# Substitutions in an antibody Fv designed against holo-ACP synthase

The target was holo-ACP synthase from *Bradyrhizobium*.

Target sequence: MKRRGIRYLERLFTANEIDAGTNRRDAAGFFARRFAAKEACAKALGTGITGRVGWHDIDISTDGLGAPKIALSGGALRRARRLAPKDSKISAHVSFTTARGICLAIVVVEATAVSIERIS

Starting Fv, numbered sequentially along each chain: VH: EVQLVESGGGLVQPGGSLRLSCATSGFTFSDYDMSWVRQPPGKALEWLGFIEGKLFNYTTEYSASVKGRFSISRDNSQSILYLQMNTLRAEDSATYYCARNFSLLDIIEYWGQGTSVTVSS VL: DIVMTQSPSSLAVSAGEKVTMSCKSSQSLYDSDSKLNKLAWYQQKPGQSPKLLIYWASTRHSGVPDRFTGSGSGTDFTLTINGVQAEDLAVYYCKQSYDGQTFGGGTKLELK

Folding the sequences together gives this model.
């Protein structure tokens, strides 16, 4: 029975996300924010969560200052590269907000041009 | 740094008992599922069982090969994992590893160096 | 109980070659709730304790080199080492965790 609940976490979250959320005072809020962020990221990619852009292709972590970070891999990264101009840098940004028991995540996926300056 | 150090191995007669200890450090011991795995000389690894962390109330599961003879327990205040082995047989001769699971998962992440148990008359 | 069968039992290759080894289970390891195959790969170098390489069939553990790739699903799984190095000499074990936990018999990797 208890292992069945873990299976649902495994479906939605990477092992590192599960490790980061384990035994937190607000574990439910921790995972709810990451769930919202993964949904927002998949929507920003234009697909939603599908067989091509999966839950584990989007990893939500924190930096040393506690700021949320988002990393794309697998199908999510491939999708982002298809949308982006050739030779562009792909980055993704996430922000959380909570008000009146509602958790919102906003994800921006961007492609930026790489400039080459001429040396004279 | 995660450290797992097994001790208590040695020579024991068939039918005897032995308790292995695993001293842990570098992590919040009570939060983690812990496993015991053995390896007879020159042979494959064999999972023996685990004891869950705090979230699942420290319950245990055992492989069929040792169920009823072996018992896993933990002392969360001292960060020590135990394996009580009773009614030992020659086929229980092996290196015994203490191991920490990856978070809540059924994945073994860190392994100790092992302690040797020989069951012989 | 789930039986795990690894093949070959040993193999020898030259440095830089690609190595593929097989792990087969007597039952599907695909868990419909998690959508994951409950299969892990471990490396045990001579005289050392085992080390986690891959979990969930294809996810590399932190610090594991990219040359290690896990694949497969259901009952058939493969570990691939793309460009074997001297430090990869080891016995490789698969382990199922779908129902209880069971290691395979191991595949010993040697250099020619």
């Amino acid at each position: 029975m208890k292992r069945r609940g873990i299976r649902y976490l495994e479906r939605l979250f990477t092992a590192n996300e599960i490790d980061a959320g384990t035994n937190r005072r607000d574990a439910a809020g921790f995972f709810a924010r990451r769930f919202a962020a993964k949904e927002a990221c998949a929507k920003a990619l234009g697909t939603g969560i599908t067989g091509r852009v999966g839950w584990h292709d989007i990893d939500i972590s924190t930096d040393g200052l506690g700021a949320p970070k988002i990393a794309l891999s697998g199908g999510a990264l491939r999708r982002a590269r298809r949308l982006a101009p050739k030779d562009s840098k792909i980055s993704a940004h996430v922000s959380f907000t909570t008000a009146r028991g509602i958790c919102l995540a906003i994800v921006v996926v961007e492609a930026t041009a790489v400039s080459i300056e001429r040396i004279s | 740094e995660v450290q797992l150090v097994e001790s208590g191995g040695g020579l024991v007669q068939p039918g005897g008992s032995l308790r292995l200890s695993c001293a842990t450090s570098g992590f919040t011991f009570s939060d983690y599922d812990m496993s015991w795995v053995r390896q007879p000389p020159g042979k494959a690894l064999e999972w023996l069982g685990f004891i869950e962390g705090k979230l699942f109330n420290y319950t245990t599961e055992y492989s069929a090969s040792v169920k009823g003879r072996f018992s896993i327990s933990r002392d969360n205040s001292q960060s020590i994992l135990y394996l009580q082995m009773n009614t030992l047989r020659a086929e229980d001769s092996a290196t015994y590893y203490c191991a920490r699971n990856f978070s809540l998962l059924d994945i073994i992440e860190y392994w100790g160096q092992g302690t040797s148990v020989t069951v012989s008359s | 109980d789930i039986v795990m069968t690894q093949s070959p039992s040993s193999l020898a290759v030259s440095a830089g070659e690609k190595v593929t080894m097989s792990c087969k289970s007597s039952q599907s390891l695909y868990d419909s709730d998690s959508k994951l195959n409950k299969l892990a790969w471990y490396q045990q170098k001579p005289g050392q304790s085992p080390k986690l390489l891959i979990y969930w069939a294809s996810t590399r553990h932190s610090g594991v080199p990219d040359r290690f790739t896990g694949s497969g699903s259901g009952t058939d799984f493969t570990l691939t080492i793309n460009g074997v190095q001297a430090e990869d000499l080891a016995v490789y074990y698969c382990k199922q965790s779908y129902d209880g936990q069971t290691f395979g018999g191991g595949t010993k990797l040697e250099l020619k």

All structures and binding effects described here were predicted by computation, and none were measured.

## 1. Heavy-chain D106->R and light-chain H61->Q

Heavy-chain D106, in CDR-H3, sat near the like-charged target E10, while light-chain H61, in CDR-L2, had no consistent target contact. The mutant was predicted to bind more tightly and became the current lead.

Heavy-chain R106 lay near another like charge, target R3, and light-chain Q61 found no stable partner. Light-chain D33 gained a salt bridge to target R7, although light-chain D31 now approached target E10. Heavy-chain F56 gained contact with target R3 and lost a backbone hydrogen bond to K2. Removing the heavy-chain acid may have eased repulsion, but neither substitution was tested alone.

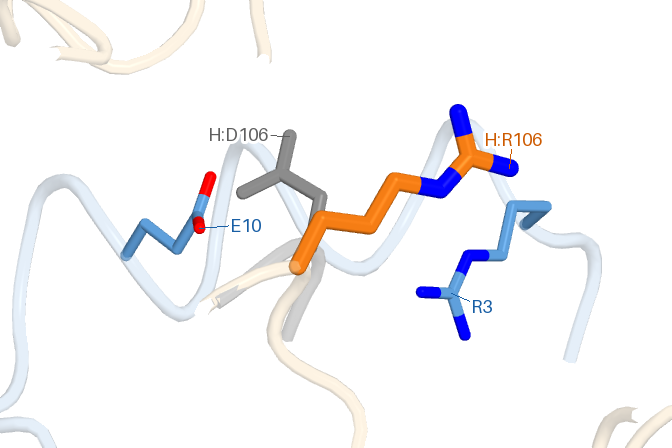
Heavy-chain D106->R, with the old side chain in gray, the new one in orange, and target R3 and E10 in blue. These views use one predicted model apiece and draw its polar contacts as dashes; some don't hold up in repeat predictions, and the text doesn't count them.

## 2. Light-chain K35->Q

Light-chain K35, in CDR-L1, rested against target R11, bringing two positive charges together. Predicted affinity was higher, and the substitution was carried forward. Glutamine preserved the contact with R11, suggesting that a neutral polar side chain kept the packing without the repulsion.

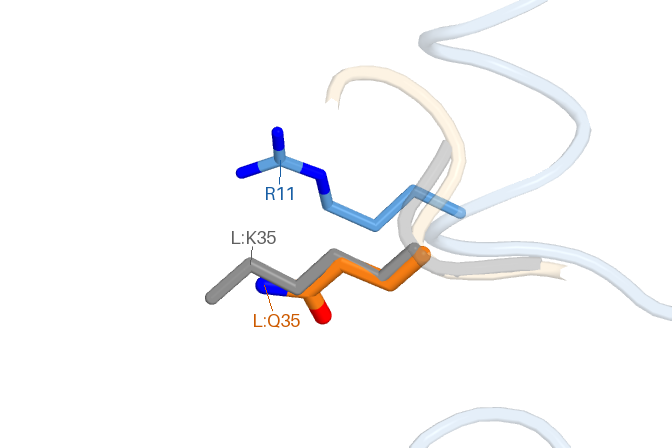
Light-chain K35->Q beside target R11.

## 3. Light-chain R60->L

Light-chain R60, in CDR-L2, had no regular partner on the target. Predicted affinity was essentially unchanged, so the current lead was retained. Leucine also made no lasting contact, which probably explained the indifference. New contacts from heavy-chain S103 to target T22 and light-chain S34 to target E10 brought no evident benefit.

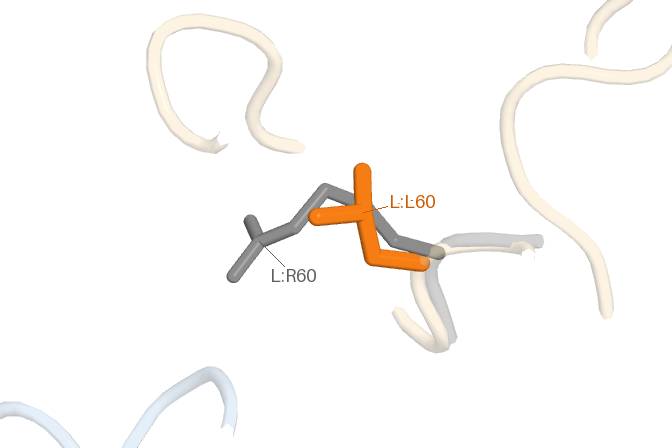
Light-chain R60->L, with the old binder superimposed on the new pose and no target residue near enough to draw.

## 4. Heavy-chain D31->S and light-chain D33->N

Heavy-chain D31, in CDR-H1, touched target N23, and light-chain D33, in CDR-L1, formed a salt bridge with target R7. This mutant was predicted to bind more weakly and was set aside. Both new residues kept their neighbours, but neutral asparagine could not maintain the salt bridge. That loss was the likeliest cause, although a heavy-chain contribution could not be excluded.

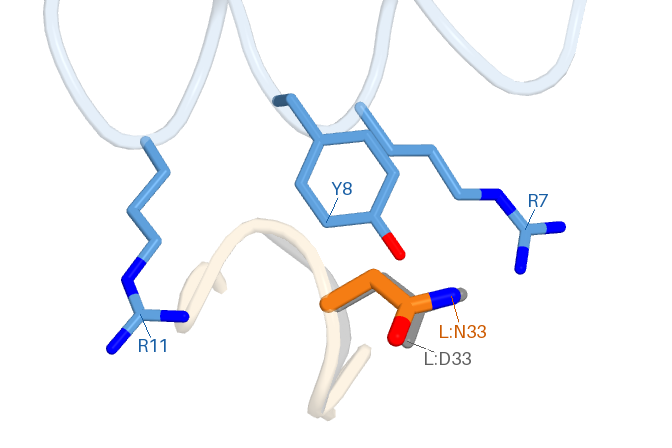
Light-chain D33->N with target R7, Y8 and R11.

## 5. Heavy-chain S103->Q and light-chain D31->E

Heavy-chain S103, in CDR-H3, lay against target D19, while light-chain D31, in CDR-L1, made a salt bridge to target R7. Predicted affinity was far lower, and the current lead stood. The mutant could not be placed reliably, leaving its contacts unknown. Glutamine may have been too large for the space beside target D19, but this pair alone could not assign responsibility.

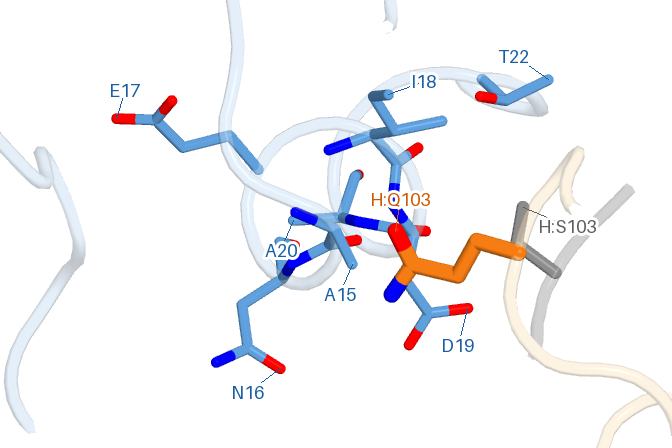
Heavy-chain S103->Q superimposed on the earlier design's pose, near target I18, D19 and T22.

## 6. Heavy-chain L55->I and F102->L

Heavy-chain L55, in CDR-H2, grazed target M1, T22 and N23, whereas heavy-chain F102, in CDR-H3, covered target A15, N16 and D19. The mutant was predicted to bind much more weakly and was discarded. No dependable binding geometry emerged. Losing the broad aromatic face against the target helix was a plausible cause, though the altered branching of isoleucine may also have mattered.

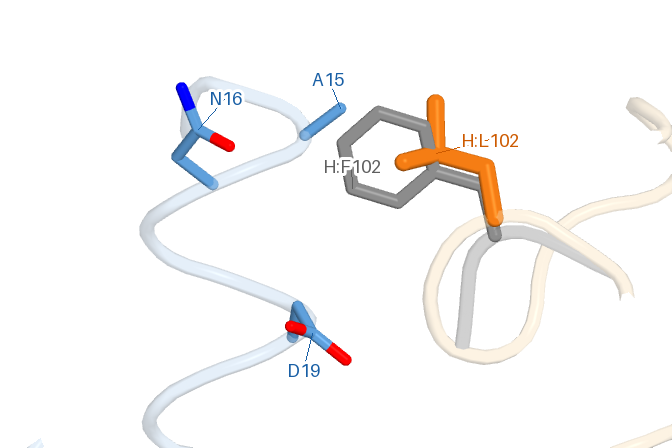
Heavy-chain F102->L overlaid on the earlier design's pose, with target A15, N16 and D19.

## 7. Light-chain D31->E and L36->Y

In CDR-L1, light-chain D31 paired with target R7, and light-chain L36 contacted target E10 and H56. Together the substitutions gave far lower predicted affinity, and the pair was not adopted.

Glutamate kept the salt bridge but lay near the like-charged target E10. Tyrosine retained the leucine's contacts and added a hydrogen bond to target H56, while light-chain W56 lost contact with target T14. Crowding by the larger ring was possible, but these modest changes did not explain so large a drop.

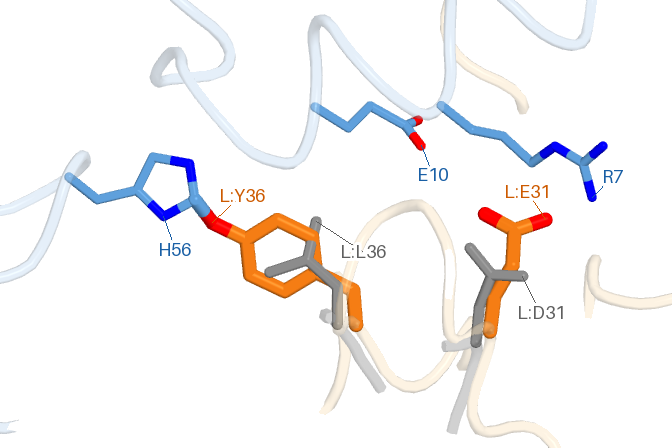
Light-chain L36->Y and D31->E with target R7, E10 and H56.

## 8. Heavy-chain R106->Y and light-chain S34->Y

Heavy-chain R106 lay near the positive target R3, and light-chain S34, in CDR-L1, touched target R7. With both tyrosines, the Fv was predicted to bind far more weakly, so the current lead was kept. The modelled complex was too uncertain to reveal contacts. A bulky ring replacing serine might have obstructed the salt bridges to target R7, although either substitution could have been responsible.

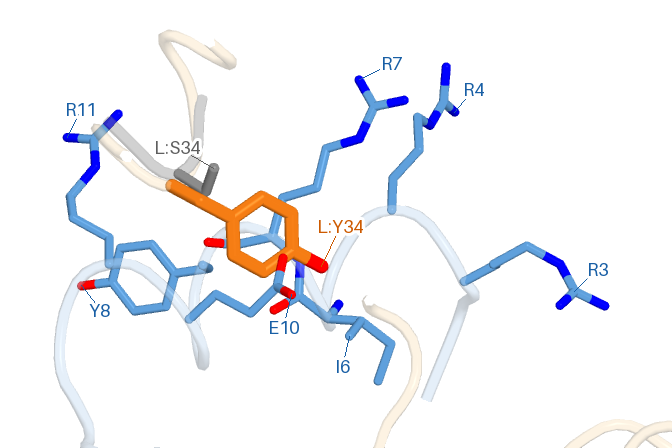
Light-chain S34->Y placed on the earlier design's pose, near target I6, R7, E10 and R11.

## 9. Heavy-chain S103->Q and light-chain D33->E

Heavy-chain S103 contacted target D19, and light-chain D33 formed an ion pair with target R7. Predicted affinity was much lower, and the mutant was dropped. Its position on the target was unresolved. Sharing heavy-chain S103->Q with mutant 5 strengthened the suspicion that this site needed a small residue, but lengthening the light-chain acid remained an alternative explanation.

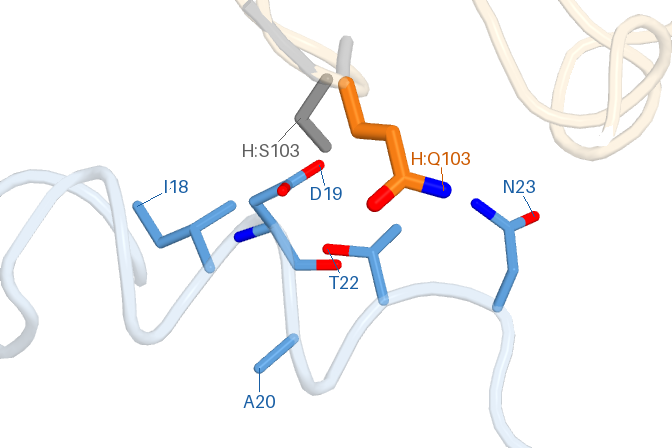
Heavy-chain S103->Q overlaid on the earlier design's pose, near target D19, T22 and N23.

## 10. Light-chain D31->Q and K38->R

Both CDR-L1 residues made salt bridges, light-chain D31 to target R7 and light-chain K38 to target E10. The mutant was predicted to bind much more weakly and was not retained. No trustworthy arrangement was obtained. Glutamine removed a complementary charge, while arginine kept its charge in a larger group that may have fitted poorly.

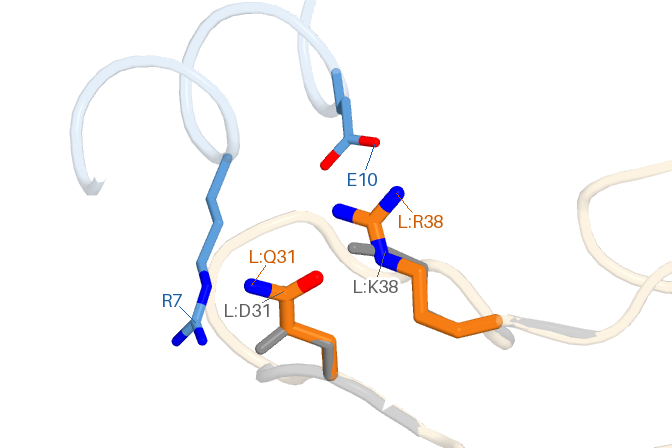
Light-chain K38->R and D31->Q superimposed on the earlier design's pose, with target R7 and E10.

## 11. Light-chain S32->N and D33->G

Light-chain S32, in CDR-L1, only brushed target R11, while the adjacent light-chain D33 paired with target R7. Far lower predicted affinity left the current lead in place. New contacts could not be assigned. Glycine removed the acid and may have loosened the loop, although its effect was not separated from that of asparagine.

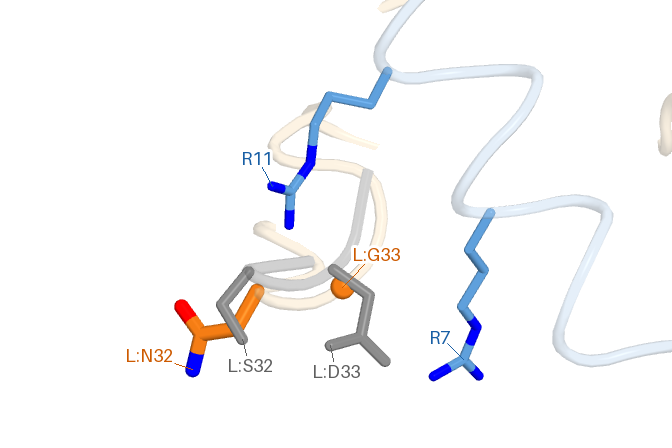
Light-chain D33->G and S32->N placed on the earlier design's pose, with target R7 and R11.

## 12. Heavy-chain T59->E and light-chain D33->K

Heavy-chain T59, in CDR-H2, made marginal contact with target R3, and light-chain D33 held its salt bridge to target R7. This pair was predicted to bind far more weakly and was rejected. The Fv had no well-defined placement. Lysine probably turned attraction to target R7 into repulsion, consistent with the other mutants lacking this aspartate, though each carried a second substitution.

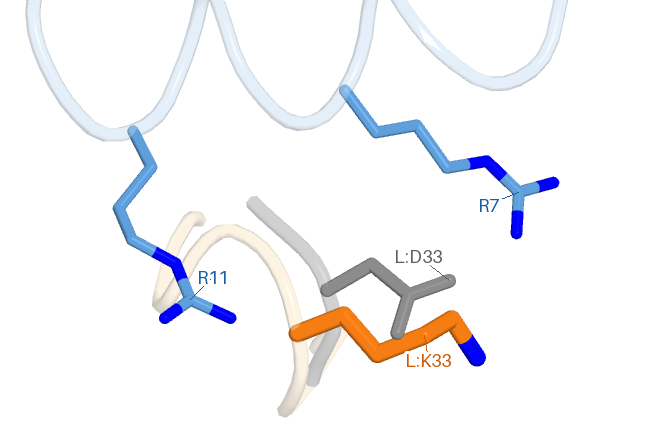
Light-chain D33->K overlaid on the earlier design's pose, with target R7 and R11.

## 13. Heavy-chain F56->K

Heavy-chain F56, in CDR-H2, lay across target K2, R3 and I6. The mutant was predicted to bind about as tightly as the current lead, which it did not replace.

Lysine made no persistent contact. Target R3 lost both its salt bridge with heavy-chain E52 and its unfavorable proximity to heavy-chain R106. Meanwhile, heavy-chain R100 gained a salt bridge to target D19, heavy-chain S103 hydrogen-bonded to target N23, and light-chain S34 reached target E10. The gains and losses may have cancelled.

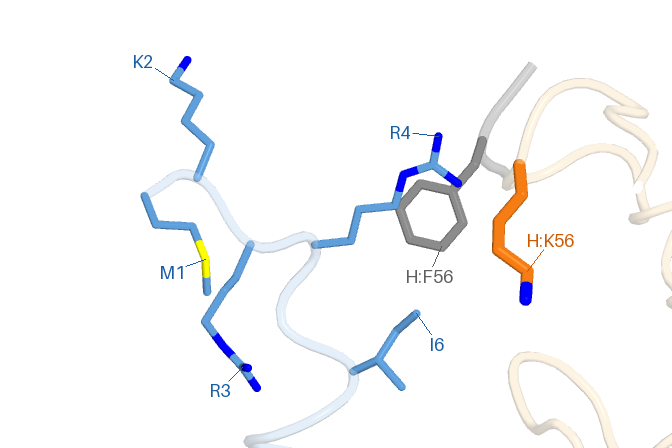
Heavy-chain F56->K near target K2, R3 and I6.

## 14. Heavy-chain L105->A and light-chain L36->K

Heavy-chain L105, in CDR-H3, nestled among target E10, A15 and I18, while light-chain L36 met target E10 and H56. Predicted affinity was much lower, and neither substitution was kept.

Alanine only grazed target E10, and lysine made glancing contact with target E10, R11 and H56. Light-chain W56 also lost contact with target H56. Reduced packing probably outweighed a new hydrogen bond from heavy-chain S103 to target D19 and a contact between light-chain S34 and target E10.

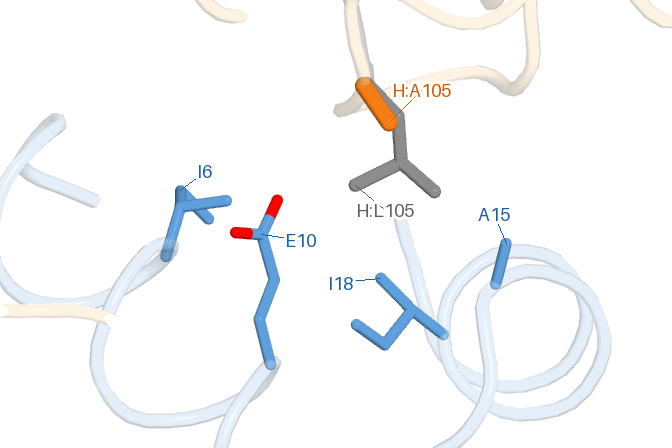
Heavy-chain L105->A with target I6, E10, A15 and I18.

## 15. Heavy-chain L105->T and light-chain D31->N

Heavy-chain L105 contacted target E10, A15 and I18, and light-chain D31 was paired with target R7. The resulting Fv was predicted to bind far more weakly, so the current lead remained. Its binding mode was uncertain. The smaller, polar threonine may have filled the leucine's site poorly, and asparagine lacked the charge for a salt bridge.

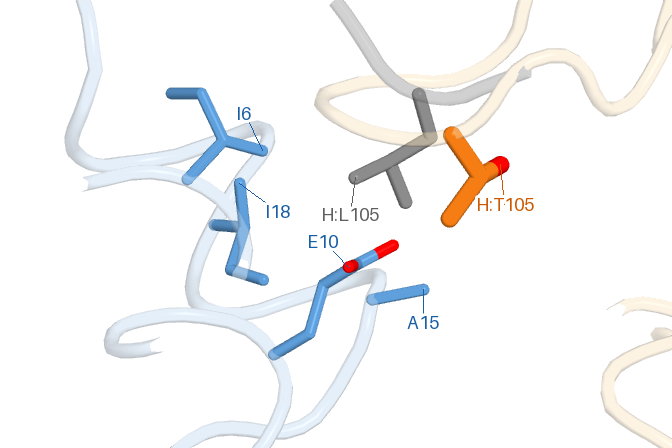
Heavy-chain L105->T superimposed on the earlier design's pose, with target I6, E10, A15 and I18.

## 16. Heavy-chain R106->K and light-chain D31->E

Heavy-chain R106 sat near the like-charged target R3, and light-chain D31 formed a salt bridge with target R7. Predicted affinity was higher, making this mutant the current lead.

Lysine had no regular target contact, glutamate preserved the bridge, and heavy-chain R100 gained a salt bridge to target D19. Reduced repulsion and the added ion pair plausibly helped, though neither substitution was isolated. The tolerance of light-chain E31 here pointed toward its partner substitutions as the liabilities in mutants 5 and 7.

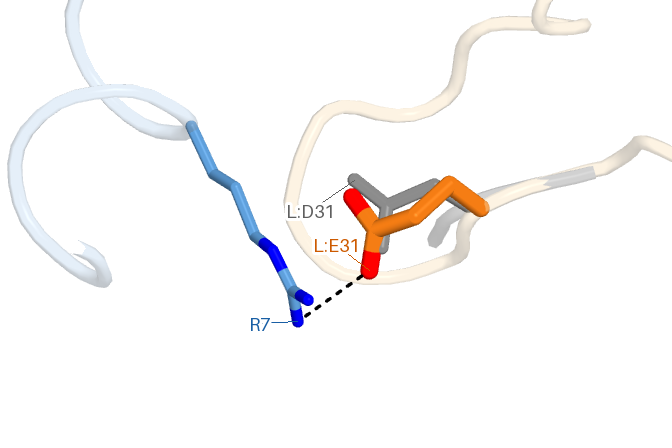
Light-chain D31->E beside target R7.

## Final design and predicted preferences

Mutant 16 was the best overall and was predicted to bind far more tightly than the starting Fv, with moderate confidence in its modelled interface. It carried heavy-chain D106->K and light-chain D31->E, K35->Q and H61->Q. In this model, light-chain Q35 and Q61 hydrogen-bonded to target R11 and N16, respectively.

Final Fv: VH: EVQLVESGGGLVQPGGSLRLSCATSGFTFSDYDMSWVRQPPGKALEWLGFIEGKLFNYTTEYSASVKGRFSISRDNSQSILYLQMNTLRAEDSATYYCARNFSLLKIIEYWGQGTSVTVSS VL: DIVMTQSPSSLAVSAGEKVTMSCKSSQSLYESDSQLNKLAWYQQKPGQSPKLLIYWASTRQSGVPDRFTGSGSGTDFTLTINGVQAEDLAVYYCKQSYDGQTFGGGTKLELK

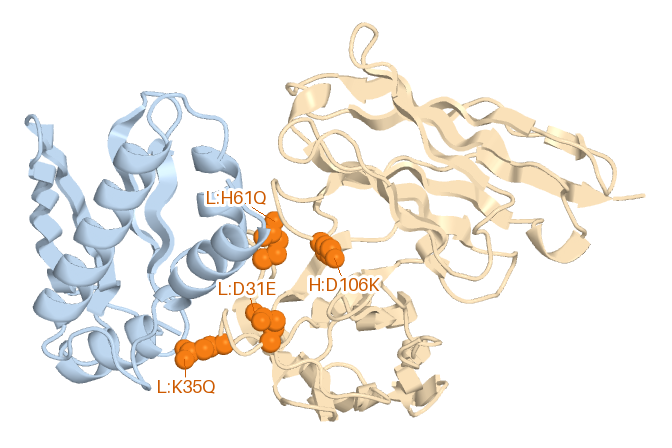
The final complex, with the target in pale blue, the binder in pale orange, and side chains differing from the start as orange spheres.

The predictions favored complementary charges: acids at light-chain positions 31 and 33 for target R7, light-chain K38 for target E10, heavy-chain R100 for target D19, and heavy-chain E52 for target R3. Neutral glutamine suited light-chain position 35, and lysine at heavy-chain position 106 avoided close like charges.

They also favored leucine at heavy-chain position 105 and light-chain position 36, with aromatic heavy-chain F102 and light-chain W56, covering the surface around target E10, A15, I18 and H56. Light-chain R60 and heavy-chain F56 each tolerated the replacement tried. Judging largely from paired substitutions, the predictions argued against neutralizing the acids facing target R7, placing a positive charge beside target R11, shrinking the central hydrophobic residues, or enlarging heavy-chain S103 and light-chain S34 or L36.